How can a small protein hold a surface that mixes exposed strand edges, greasy patches and scattered charges? Backbone groups need hydrogen-bond partners, nonpolar side chains need cover, and every polar group taken out of water needs compensation. That is the problem a 93-residue minibinder faces on a peptidase A1 domain-containing protein from Nocardioidaceae.

Target: MEDGVTQVMGAPKDDQGNEPGFGLFDAGSTLALTTDELATESRNNVIGDYSKIERLQDVKFGGTTFFHIRGTGENRSYDLYGALVGDIQVTVSWSFGVEMASRKQIDAWINQVMPTFRFEG

Starting binder: SKYFYFDEEAIKKGNFPVYEVRFGDDGETELEDIDTGKRFRLNKDGKLVPIDPDDDDDDDDDFDSDVFDELRKQLQKVLERRLKILERKEELR

All structures and effects here come from prediction, and real binding may differ.

The binder starts with two strands paired to the target's backbone, around target V8 and R118. Its F4 and F6 lie on a nonpolar patch around target F25 and F117, and a helix runs past target F22, D26 and L31. Each variant mutates the template, the best binder so far, and is compared with it.

What is your view: does P17R+K89R push affinity up or down? Up, by prediction. On a binder strand, R17 keeps proline's backbone hydrogen bond to target G10, adds one to the backbone of A11 and forms a salt bridge with E19. On the helix, R89 trades packing against target L31 for a hydrogen bond to S29. Arginine's reach and hydrogen-bond donors plausibly suit both places, though neither mutation is tested alone. This variant becomes the template.

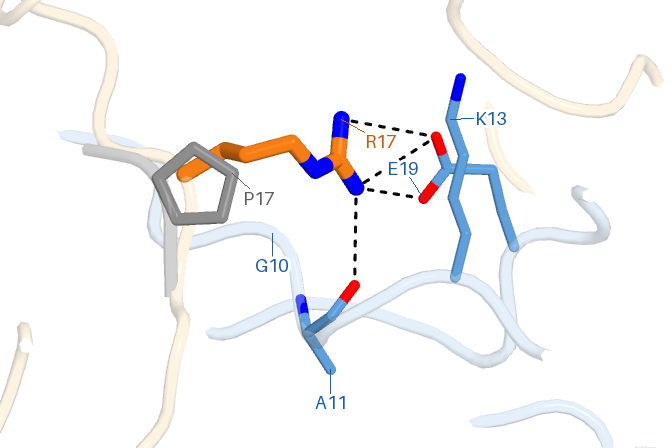
P17R beside target G10, A11, K13 and E19, with the old side chain gray, the new one orange and target residues blue. The close-ups each come from a single predicted structure, whose polar contacts are dashed; the description keeps to bonds found in a majority of the models.

Does G14M+R17Y make the association less stable? No, predicted stability is about the same. Glycine 14 only grazes the target, whereas methionine rests on target Q112. Y17 gives up the bonds to target A11 and E19 but packs against K13, so new packing may offset lost polar contacts. The template stays.

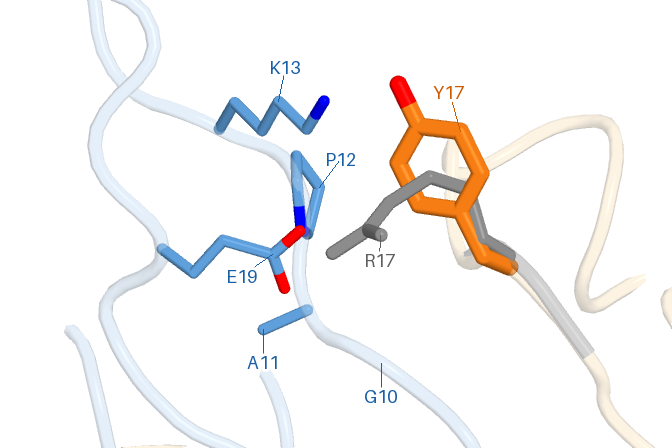
R17Y with target G10, A11, P12, K13 and E19.

Would you expect Y3N+D64S to help the binder engage? No, modelled engagement seems unaffected. N3 preserves the strand pairing with target E120 and adds a hydrogen bond to its backbone. In the binder's acidic loop, S64 loses aspartate's contact with target E19, apparently at little cost.

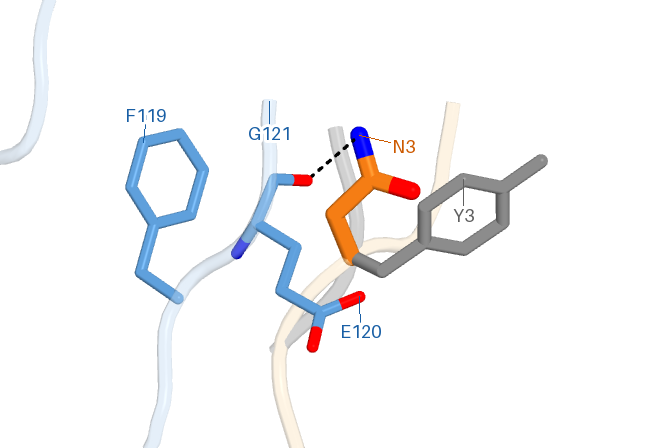
Y3N with target F119, E120 and G121.

How would you describe the impact of Y3N+Y19H? Negligible, the prediction suggests. N3 behaves as before, while the smaller H19 stops packing on target V8 but keeps its backbone bond there. Strand pairing uses main-chain atoms, which may explain the tolerance.

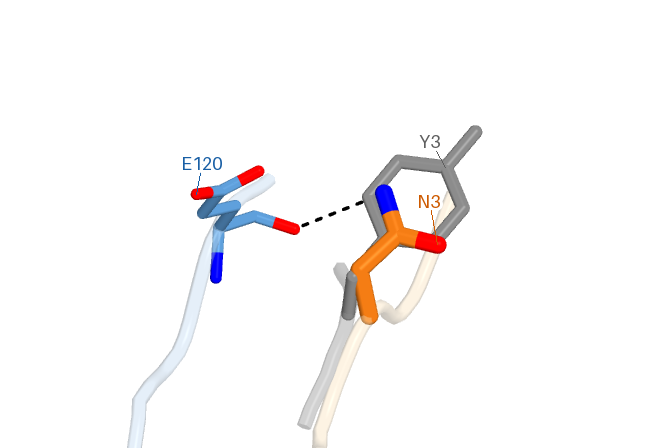
Y3N beside target E120.

Does E70K+R89K outperform the template? No, they are predicted to perform alike. Just before the binder's long helix, K70 forms a salt bridge with target D49 but sits near the like charge of R76, and binder K77 loses its own bridge to D49. K89 drops the bond to target S29. One salt bridge has essentially replaced another.

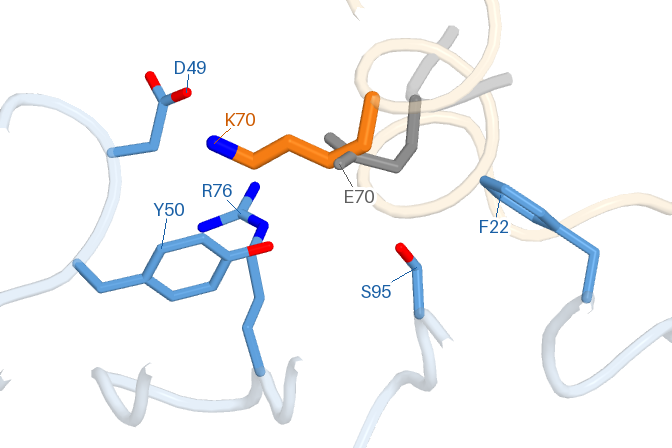
E70K among target F22, D49, Y50, R76 and S95.

Which way does Y19W+V67Y move affinity? Neither way, in the model. W19 meets target V8 much as tyrosine does. In the loop, Y67 adds target G21 to valine's contacts with E19 and F22, but binder R17 loses its salt bridge. Larger rings bring no evident net gain.

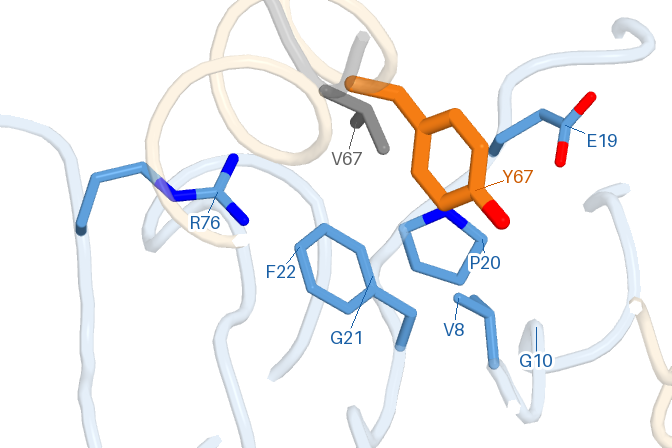
V67Y with target V8, G10, E19, G21, F22 and R76.

Is the complex less stable with N15R+R88K? No, its computed stability barely changes. Binder position 15, in a loop, still touches target P12, and position 88, on the helix, still touches target L31. Neither new side chain finds a charged partner.

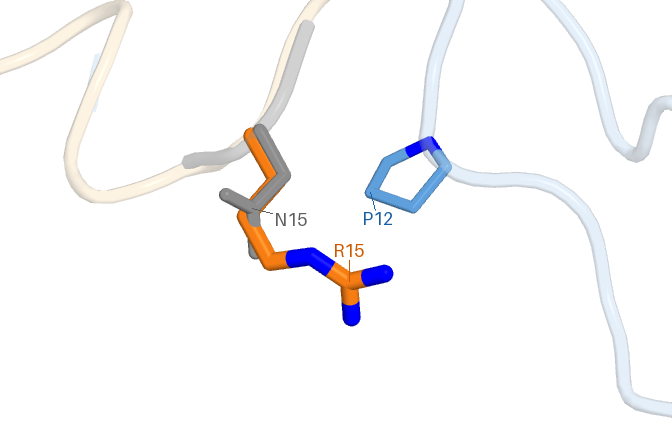
N15R beside target P12.

Should K77R+R89F help engagement? It is predicted to make little difference. On the helix, R77 retains lysine's salt bridge with target D49 but loses the bond to the backbone of N45. F89 finds no lasting contact, again suggesting that the bond to target S29 is dispensable.

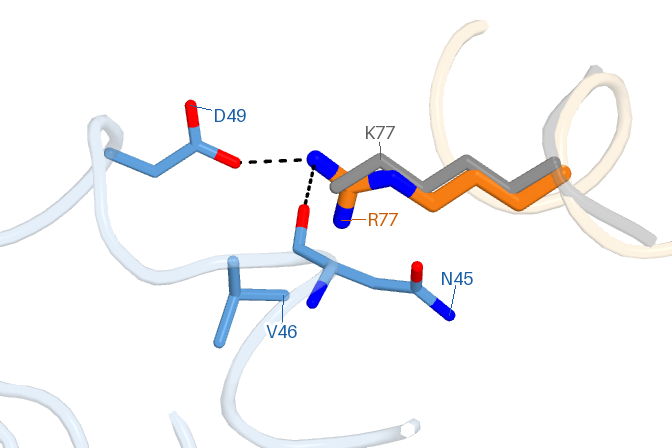
K77R with target N45, V46 and D49.

What impact would you assign to F6N+R17L? A negative one, by prediction. Binder F6 nestles among target F25, V92, V113, M114 and F117; the small, polar asparagine holds none of them, and neighboring binder F4 loses packing too. L17 keeps only the backbone bond to target G10. Since tyrosine at 17 is tolerated, vacating the hydrophobic pocket is the likelier cause. The variant is set aside.

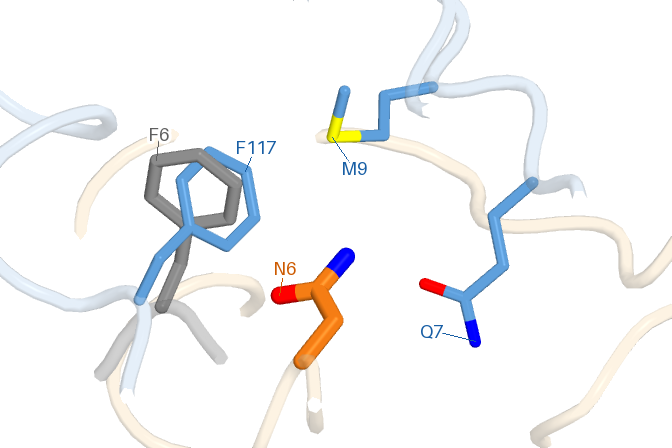
F6N, with the old binder overlaid on the new pose, near target Q7, M9 and F117.

Does D61T+L86F beat the template? No, their predicted binding is similar. Loop position 61 makes no persistent contact with either side chain. F86 gives the helix a new contact with target M1, but a chain end is often mobile and may offer little support.

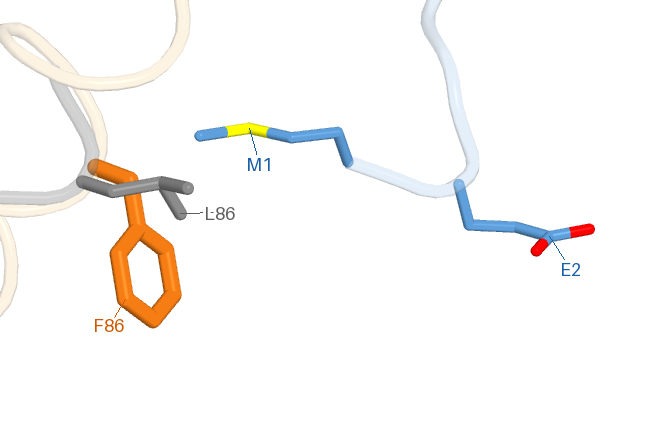
L86F beside target M1 and E2.

Would you say E70G+R82L raises or lowers affinity? It raises it, according to the model. Glutamate 70 packs on target F22 and R76, whereas glycine merely brushes F22. On the helix, leucine gives up all of R82's contacts, including a hydrogen bond to target T6 and a salt bridge with D26. Elsewhere, binder D66 and R17 reach target K13, and binder L31 meets target V8. The local losses do not explain the gain; perhaps the binder settles differently. Both mutations enter the template.

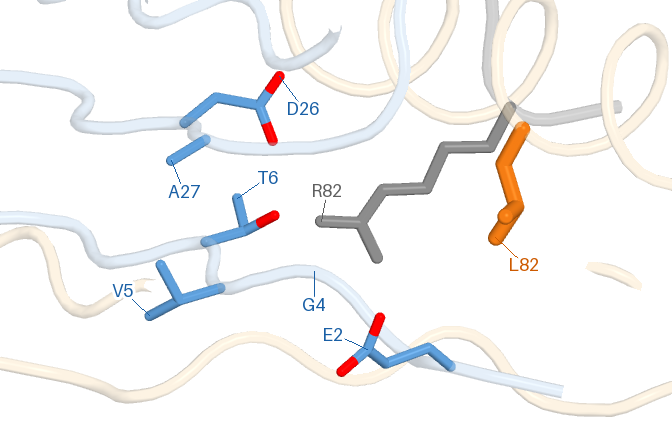
R82L with target E2, G4, V5, T6, D26 and A27.

Does Y3N+F63L destabilize the association? No, the prediction is level with the new template. N3 keeps the backbone pairing with target E120, and loop position 63 has no regular partner before or after. Once more, position 3 seems to contribute through its main chain.

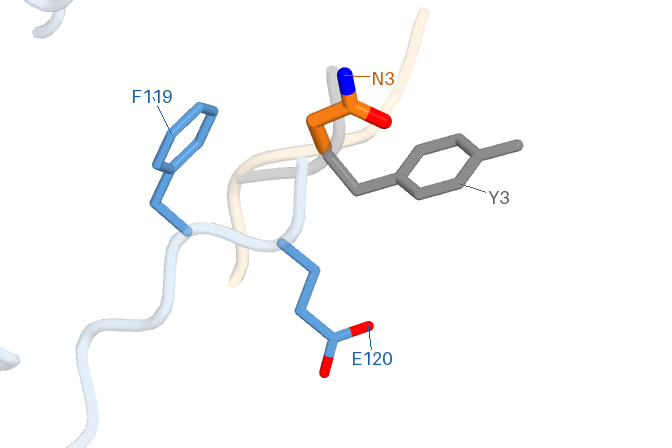
Y3N with target F119 and E120.

Do you expect K73R+R89K to aid engagement? Computed engagement is essentially unchanged. At helix position 73, arginine bridges to target D49 just as lysine does, so either positive group appears to serve. K89 again loses the bond to target S29.

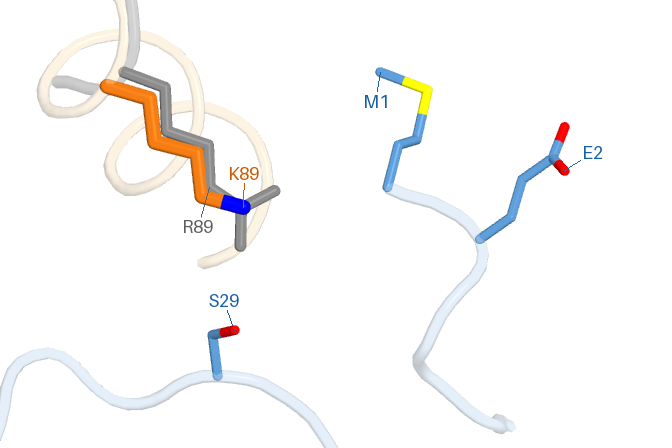
R89K near target M1, E2 and S29.

How would you judge the effect of F4E+R17E? Negligible, in the prediction. Yet E4 abandons phenylalanine's packing on target A27, V85, I88, V90, F117 and F119, and E17 retains only its backbone bond to target G10. Binder Y5 moves from target R118 and E120 to V5, Q7 and F25. That rearrangement may compensate, but the contacts do not fully explain why such losses cost so little.

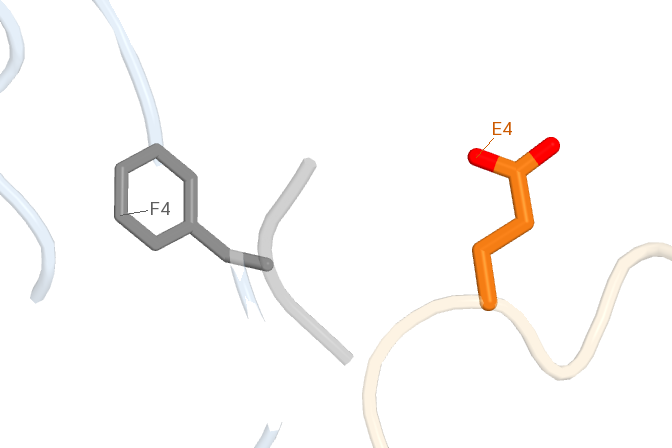
F4E, with the old binder overlaid on the new pose and no target residue near enough to draw.

Does D66S+L86D do better than the template? No, they are expected to bind alike. In the loop, D66 attracts target K13 but lies near the negative E19. Serine removes both effects and hydrogen-bonds to E19, plausibly an even trade. D86 loses leucine's contact with target M1.

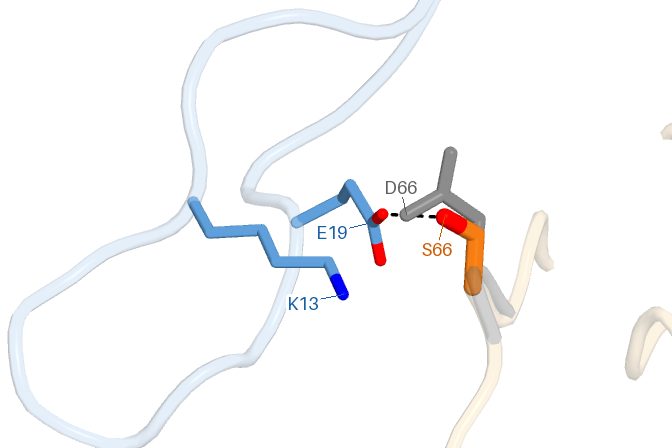
D66S with target K13 and E19.

Where do you think F4Y+F6Y takes affinity? Down, and the predicted drop is large. Each ring gains only a hydroxyl, yet Y4 loses target A27, V85, I88 and F117, and Y6 loses V92, V113 and M114. A hydroxyl needs room and a hydrogen-bond partner, which this nonpolar patch probably cannot supply. The tolerance of F4E casts suspicion on position 6, though the two tyrosines are not separated. The template is kept.

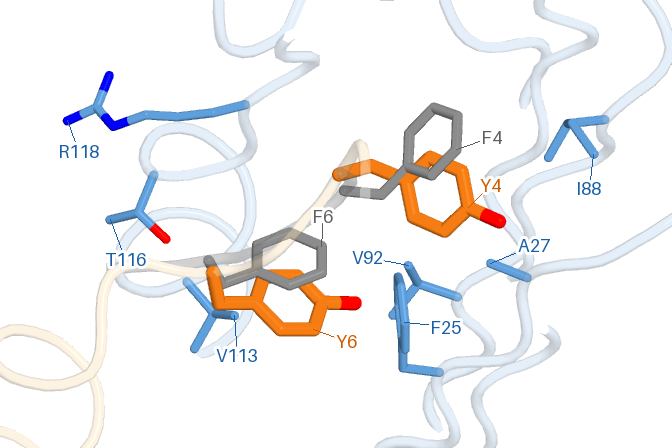
F4Y and F6Y among target F25, A27, I88, V92, V113, T116 and R118.

Does R17Q+D69N weaken the association? No, modelled stability holds about steady. Q17 keeps only the backbone bond to target G10, and in the loop N69 exchanges a salt bridge with target R76 for a backbone hydrogen bond. These charge pairs may be worth little because water competes for them.

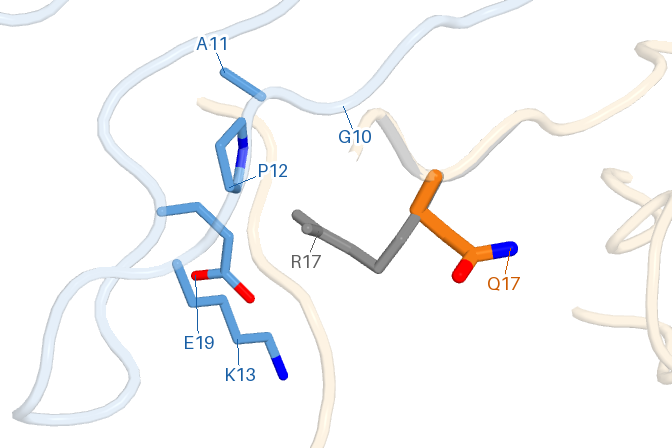
R17Q with target G10, A11, P12, K13 and E19.

Would N15K+V21S help the binder engage? No, it is predicted to hinder engagement. K15 still touches target P12, and S21 keeps both backbone pairing and packing with target T6, so the contacts offer little explanation. Arginine at 15 is tolerated, which hints at V21S: branched valine favors a strand more than serine does. This variant is not carried forward.

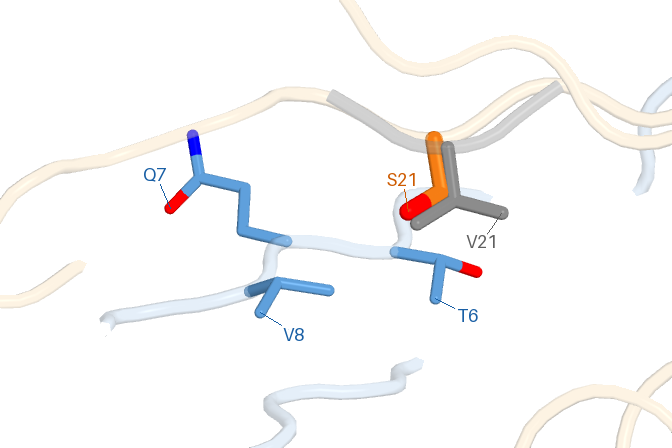
V21S with target T6, Q7 and V8.

The best design overall carries P17R+E70G+R82L+K89R, and it is predicted to bind better than the starting binder, with a confidently modelled interface.

Final binder: SKYFYFDEEAIKKGNFRVYEVRFGDDGETELEDIDTGKRFRLNKDGKLVPIDPDDDDDDDDDFDSDVFDGLRKQLQKVLERLLKILERREELR

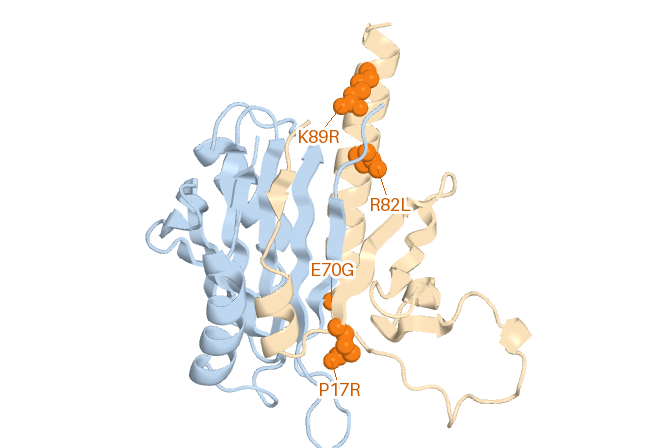
The final complex, with the target pale blue, the binder pale orange and side chains that differ from the start as orange spheres.

So what does this target want? The predictions favor backbone pairing on both sides of its hydrophobic patch: binder positions 3 and 5 with target E120 and R118, and positions 17, 19 and 21 with target G10, V8 and T6. Side chains can vary at 3, 17 and 19, while valine is the safer choice at 21. Phenylalanine is favored at 6, with F4 packing alongside, although F4 appears replaceable when the strand rearranges. Binder F16, F68, L71 and L75 extend the nonpolar contact over target W109, F22 and L24, but are never varied here.

Around that core, the favored design has arginine at 17 and 89, glycine at 70 and leucine at 82, each supported only as part of a pair. A positive side chain at 73 suits target D49, though exchanging peripheral salt bridges generally changes little. What the predictions discourage is a small polar residue at 6, probably serine at 21, and above all tyrosines at both 4 and 6.